# Side-chain edits in a minibinder against a DUF4280 protein

A loop phenylalanine was the only aromatic residue at the binding site on the target, a DUF4280 domain-containing protein from Lachnospiraceae. All structures and outcomes here came from computed predictions rather than measurements.

Target sequence: MAQATVDGAVLTCSFGTVPCTLRVTSQQSCLACGRPAATIQDMAGKTNISGFGMCTSLANPQVAAATAAALGVLTPQPCNCMTAAPWINPGKAPLVKKVPGLRSDAKLMCLNGMGVISITAPGQFKVNV

Starting 88-residue minibinder: NEYRRLVERNLRKHDEALELMEMMVGQGMRIIMEFVVFILMAAGLSRREAERRARRLRGPYVTSKRGIRRLRRIVRRAFLRHMRRYRQ

Predicted structure:
């Protein structure tokens, strides 16, 4: 059973070294357990997603260049989270201000490393979707 | 060796991203050409080469699951070719 995701949710990237906290900006008036409910549009690097520490993906050109300079030894580089599409809900989500709400099982792709961003803690556990 | 294991781990995780792209297409989303350019650059092509290849792919390459699977094969070949440079 999926849960509603709210401001302060914990995110991870498949190539990131540390988790990051989701900042909700798509709307601020609809709350779940006292925090703004996230929508699929809360997906922008820097604005909503500050980054995942270091990136370990060879698809990231900075990582590839650093690893090549190190003769094939993986050399991580700072995360530069780049997204171009909203979060992908795998099922129905209720609308929040006419935008689909963000399910706890949604995924987001980072273009800079071809990484998959997941929600590991949705920020509340009482509201299901 | 360690480099080979690194490449295989990366390819598995990149496959997850490509599966997500298939879901995007299945939900009616279009994968714009700039997205394709970024994927090809991730596979080791220069921006200029990626743009040339993206223009030559024409049509629904980024709008169908078949197109995504073809892109996956291109990415895998590019990575394996690149990775052979650092054997050991």

Each trial made one edit to the best design so far, initially the starting binder. An edit was carried forward only if it improved the prediction.

## Tyrosine in place of Asn10

Binder Asn10, in helix 1, lay against target Phe15 and Leu58 and hydrogen-bonded to the Leu58 backbone. Compared with the starting design, the binder carrying tyrosine showed a large loss of predicted affinity. It could not be placed reliably, perhaps because the ring was too bulky to preserve that bond.

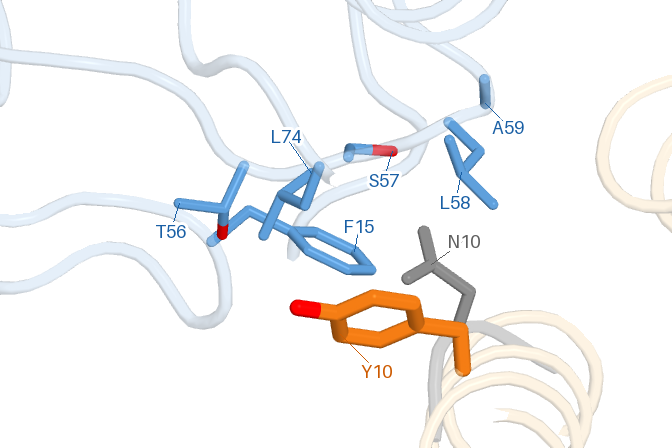
Tyrosine (orange) in place of binder Asn10 (gray), overlaid on the earlier pose, with target residues including Phe15 and Leu58 in blue. The close-ups each come from a single predicted structure, whose polar contacts are dashed; the description keeps to bonds found in a majority of the models.

## Phenylalanine in place of Gln27

Binder Gln27, in helix 1, hydrogen-bonded to the backbone of target Asn89. With phenylalanine, predicted binding was greatly reduced. No dependable model of the complex emerged, but the ring's inability to make that bond offered a likely explanation.

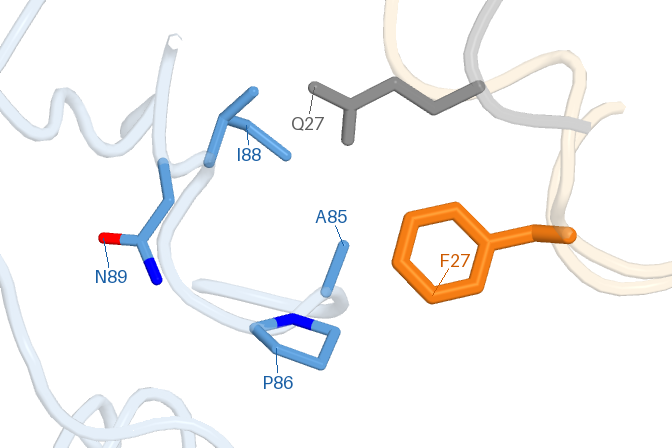
Phenylalanine in place of binder Gln27, overlaid on the earlier pose near target Ile88 and Asn89.

## Valine in place of Ala42

Binder Ala42, in helix 2, touched target Ala59 and Met114. Valine was harmful to predicted binding. It kept only Ala59, and losses elsewhere included the hydrogen bond from binder His14 to target Ser57. Branching close to the backbone may have shifted the helix.

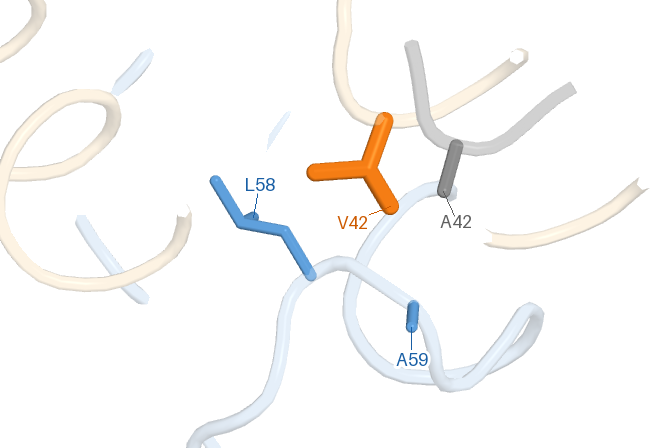
Valine in place of binder Ala42, beside target Leu58 and Ala59.

## Glutamate in place of Met24

Binder Met24, in helix 1, rested on target Ile88. With glutamate, the modelled complex appeared much less stable than that of the best design so far. Its geometry was uncertain, although a carboxylate would plausibly be a poor partner for nonpolar isoleucine.

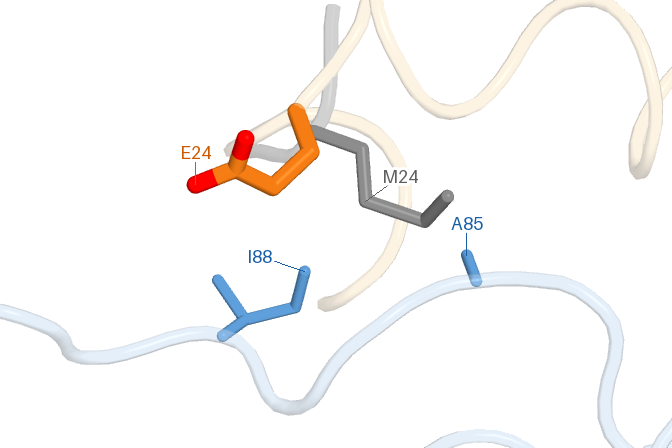
Glutamate in place of binder Met24, overlaid on the earlier pose near target Ala85 and Ile88.

## Isoleucine in place of Met21

Binder Met21, in helix 1, contacted Met109 on a target strand. With isoleucine, the complex was expected to be less stable. The new residue made no consistent target contact, and binder His14 lost its bond to target Ser57. Isoleucine probably lacked methionine's reach and flexibility.

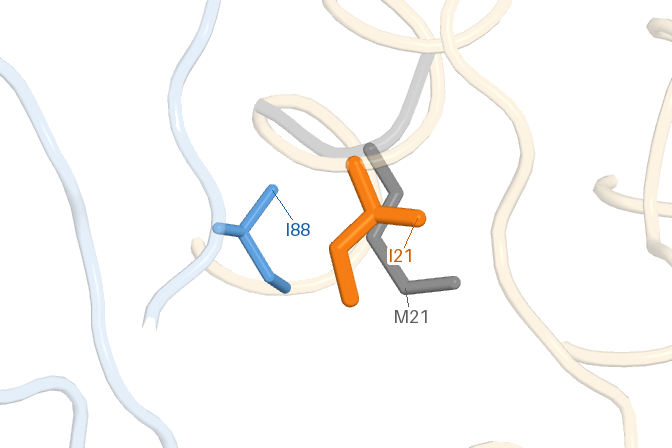
Isoleucine in place of binder Met21, with target Ile88.

## Arginine in place of Met21

This trial put arginine at the same binder position, opposite target Met109. The prediction was a severely impaired binder, with no trustworthy placement. Arginine had the length, but its charge presumably suited the hydrophobic contact poorly.

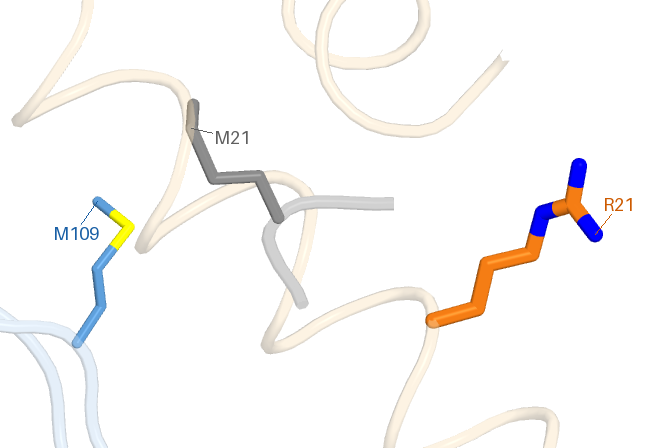
Arginine in place of binder Met21, overlaid on the earlier pose near target Met109.

## Valine in place of Asn10

Valine replaced binder Asn10, which touched target Phe15 and bonded to the Leu58 backbone. Relative to the best design so far, predicted affinity fell sharply. The binding arrangement was unresolved. Valine is close to asparagine in size, so the missing polar group seemed a likelier cause than bulk.

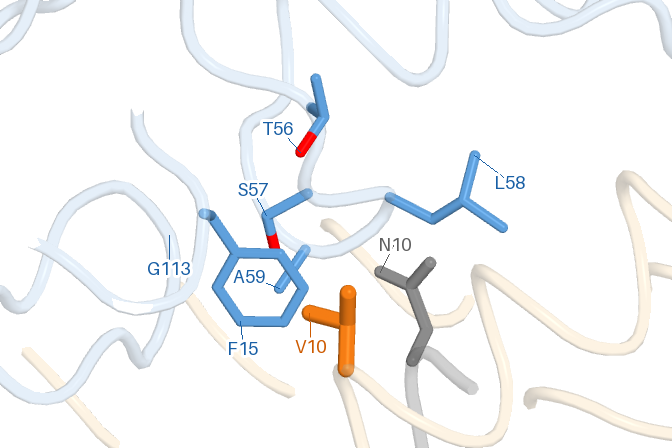
Valine in place of binder Asn10, overlaid on the earlier pose near target Phe15 and Leu58.

## Isoleucine in place of Leu20

Binder Leu20, in helix 1, nestled among target Ile88, Lys107, Leu108 and Met109. After the change to isoleucine, computed binding was reduced. New contacts could not be assigned with confidence. Because the two residues are isomers, shape probably mattered beyond hydrophobicity.

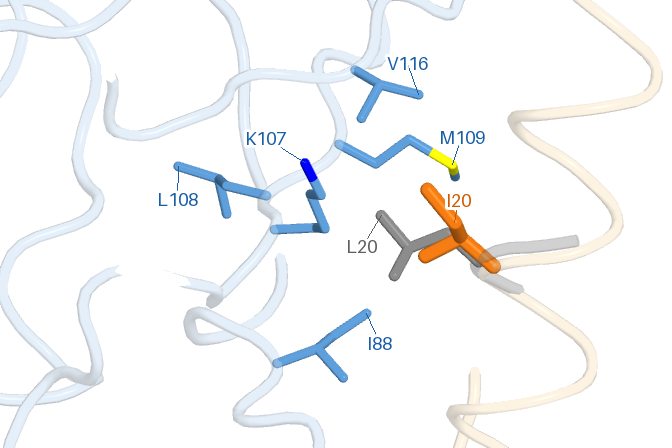
Isoleucine in place of binder Leu20, with target Ile88, Lys107, Leu108 and Met109.

## Tyrosine in place of Glu16

Binder Glu16, in helix 1, only grazed target Ser14 and Val116. Tyrosine was very harmful to predicted binding. The variant had no reliable orientation, and glutamate's marginal contacts did not explain so large an effect.

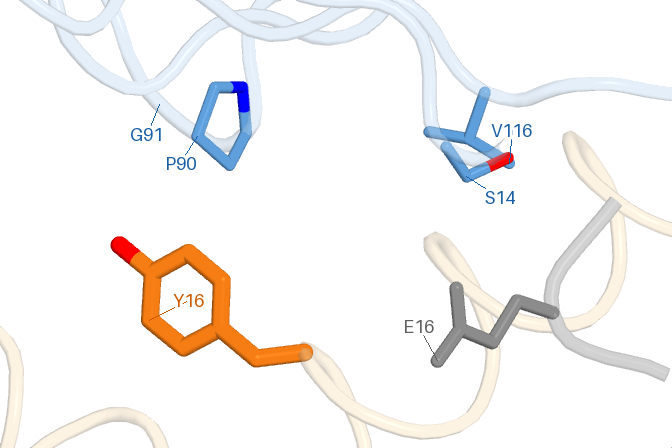
Tyrosine in place of binder Glu16, overlaid on the earlier pose near target Ser14 and Val116.

## Leucine in place of Tyr86

Binder Tyr86, in helix 4, lay across target Ala68, Leu71 and Gly72. With leucine, the modelled complex appeared much more stable, and this variant became the best design so far. Leu86 sat against Ala64 and Ala68 of a target helix, while binder Ile39 gained contact with target Leu111. A compact aliphatic side chain may have fitted the alanine surface more closely than the ring. The edit was carried forward.

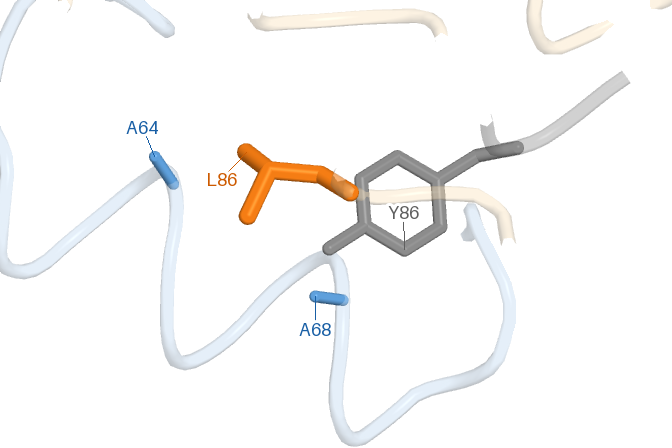
Leucine in place of binder Tyr86, beside target Ala64 and Ala68.

## Leucine in place of Phe35

Binder Phe35, in helix 2, spanned target Ala84, Ala85, Met109 and Leu111. With leucine, the complex was expected to be about as stable as before, so phenylalanine stayed. Leucine reached only Leu111, suggesting that the ring's wider coverage added little.

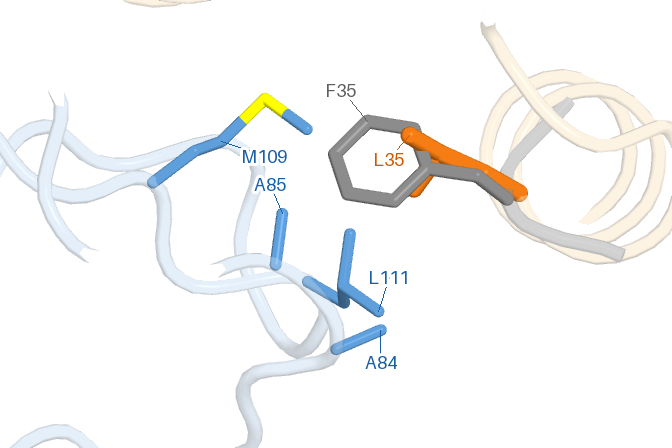
Leucine in place of binder Phe35, with target Ala84, Ala85, Met109 and Leu111.

## Tyrosine in place of Phe79

Binder Phe79, in helix 4, covered target Leu58 and Ala59. The tyrosine variant was predicted to be a much poorer binder. Its ring merely brushed Ala59, and binder Ile39 separated from target Met109 and Leu111. The hydroxyl was probably hard to accommodate in this nonpolar setting.

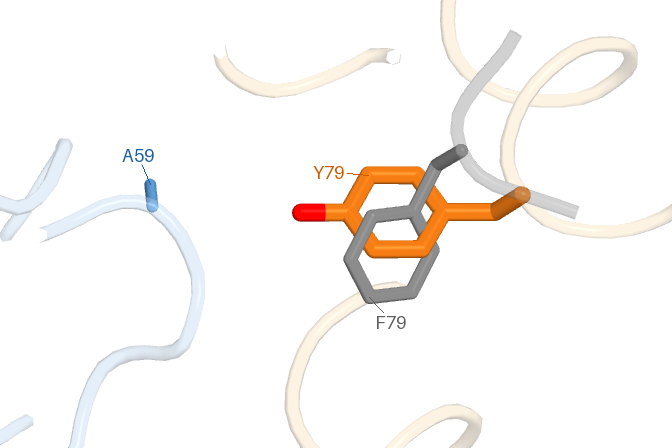
Tyrosine in place of binder Phe79, near target Ala59.

## Aspartate in place of Met21

Aspartate replaced binder Met21, which still touched target Met109. Against the best design so far, this binder showed a large drop in predicted affinity. Its position was poorly defined. Being both short and charged, aspartate may have combined the drawbacks of isoleucine and arginine.

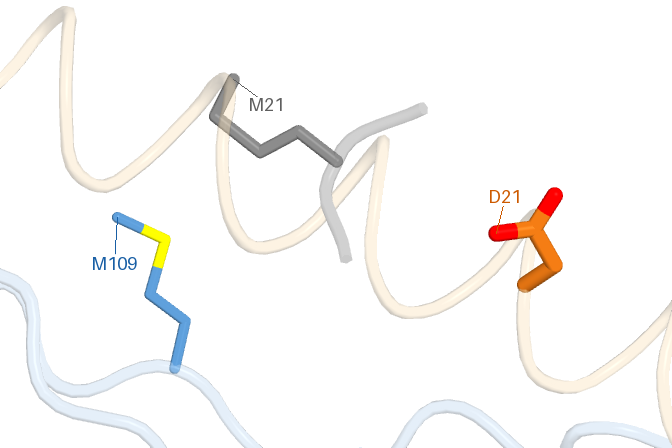
Aspartate in place of binder Met21, overlaid on the earlier pose near target Met109.

## Leucine in place of Val7

Binder Val7, in helix 1, made glancing contact with target Leu58. With leucine, predicted binding was strongly reduced. That contact remained faint, while binder Phe79 lost target Ala59. The larger side chain might have disturbed the binder's own packing, but the contacts left the size of the loss unexplained.

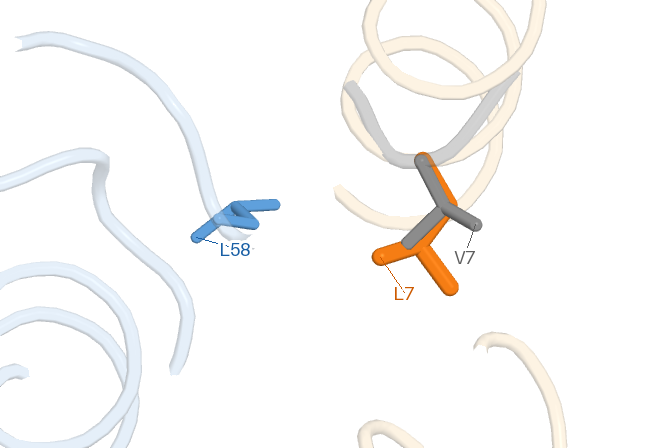
Leucine in place of binder Val7, near target Leu58.

## Threonine in place of Lys13

Binder Lys13, in helix 1, lay along target Phe15 and hydrogen-bonded to the Ser14 backbone. Threonine was highly detrimental to predicted binding. It kept Phe15 but lost the bond, probably for lack of length. Binder His14 also lost target Phe15 and Ser57, and a new bond from binder Arg9 to target Thr56 apparently did not compensate.

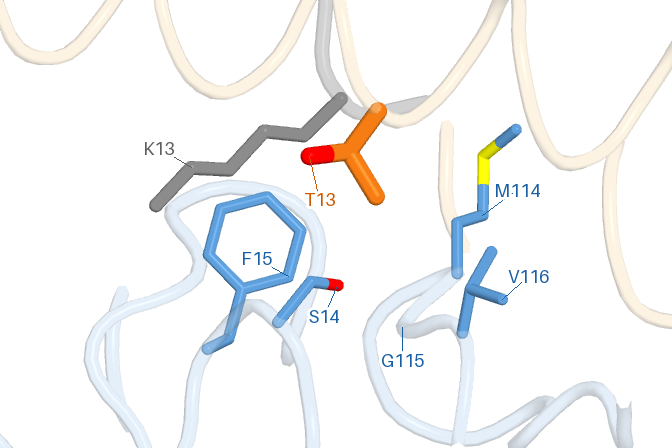
Threonine in place of binder Lys13, with target Ser14 and Phe15.

## Lysine in place of Ile39

Binder Ile39, in helix 2, touched target Met109, Leu111 and Met114. Carrying lysine, the modelled complex appeared far less stable. Lysine retained only Met114, and binder Met23 and Gln27 lost their hold on the target loop from Ile88 to Pro90. A charge in this hydrophobic cluster likely shifted the interface.

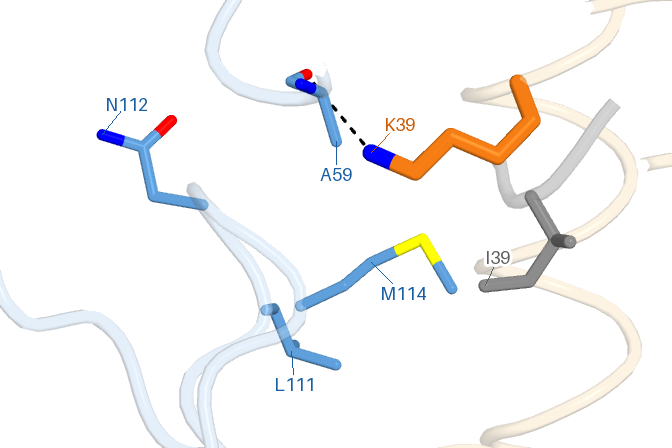
Lysine in place of binder Ile39, with target Leu111, Asn112 and Met114.

## Histidine in place of Asn10

Histidine replaced binder Asn10 against target Phe15 and Leu58. The resulting complex was expected to be less stable. Histidine kept the Leu58 backbone bond and added one to the target Thr56 backbone, but binder Tyr3, Leu6 and His14 lost contacts with target Gly72, Leu74 and Ser57, respectively. Hydrogen bonding may have made the loss milder than with tyrosine or valine, while the ring displaced its neighbours.

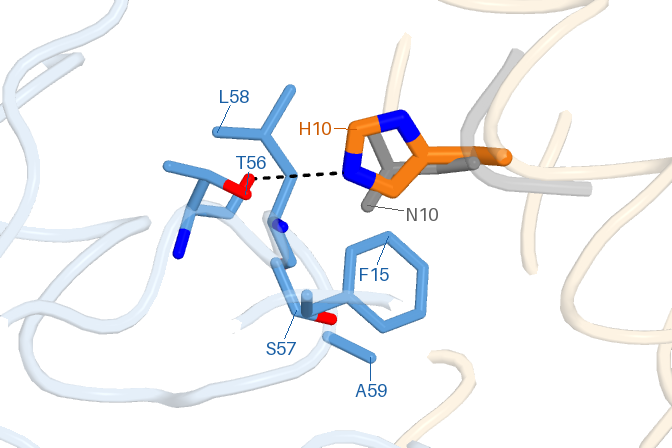
Histidine in place of binder Asn10, with target Phe15, Thr56, Ser57 and Leu58.

## Arginine in place of Ala42

In the best design so far, binder Ala42 touched target Met114. The arginine variant was predicted to be an improved binder, and the edit was carried forward. Arg42 contacted target Ala59, Pro61 and Asn112, hydrogen-bonding to both the backbone and side chain of Asn112. Unlike valine, its long, flexible chain could reach these polar groups, which probably outweighed packing lost by binder Phe35 and Ile39.

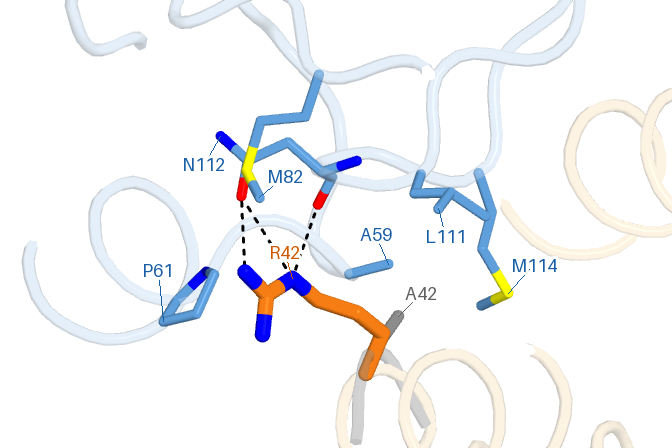
Arginine in place of binder Ala42, with target Ala59, Pro61 and Asn112.

## Phenylalanine in place of Leu18

Binder Leu18, in helix 1, lightly touched target Met109. Compared with the best design so far, the binder carrying phenylalanine showed essentially no change in predicted affinity, and leucine stayed. The ring met target Met114, but binder Ala17 lost that residue and binder His14 lost target Ser57 and Ala59. Gains and losses apparently cancelled.

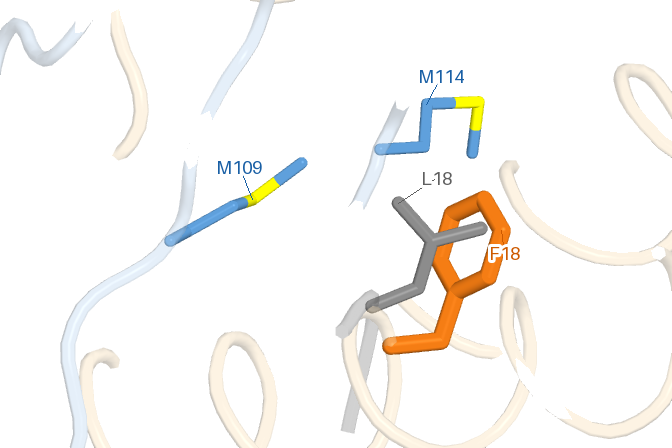
Phenylalanine in place of binder Leu18, with target Met109 and Met114.

## The final design and the target's preferences

The best design overall carried leucine in place of Tyr86 and arginine in place of Ala42, and its predicted binding was far better than that of the start.

Final sequence: NEYRRLVERNLRKHDEALELMEMMVGQGMRIIMEFVVFILMRAGLSRREAERRARRLRGPYVTSKRGIRRLRRIVRRAFLRHMRRLRQ

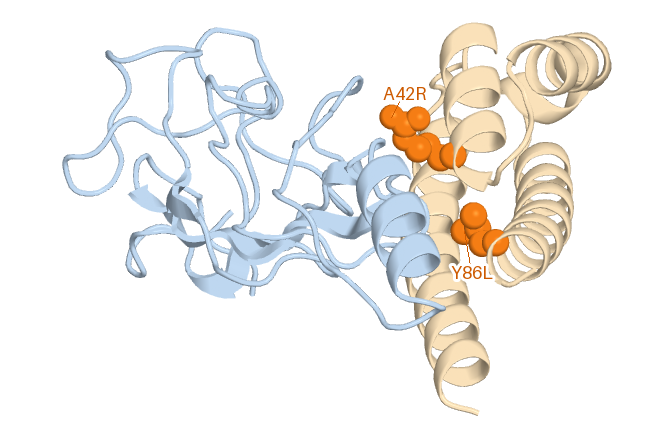
The whole final complex, with the target pale blue, the binder pale orange, and binder Arg42 and Leu86 as orange spheres.

Along binder helix 1, the predictions favored polar side chains that reached the backbones of target loops: Asn10 to target Leu58, Lys13 to target Ser14 and Gln27 to target Asn89. Binder His14 was never edited, but several poorer variants lost its bond to target Ser57. In helix 2, long, hydrogen-bonding Arg42 was preferred opposite target Asn112.

Elsewhere, the predictions favored well-fitted nonpolar residues. Binder Leu20, Met21, Met24 and Ile39 covered the target surface around Ile88, Met109 and Leu111, while binder Phe79 met target Leu58 and Ala59, and compact Leu86 met target Ala64 and Ala68. Binder positions 18 and 35 accepted either leucine or phenylalanine.

The predictions disfavored charge at binder positions 21, 24 and 39, branching next to the backbone at 10, 13, 20, 21 and 42, an added hydroxyl at 79, and the larger side chains tried at 7, 10 and 16.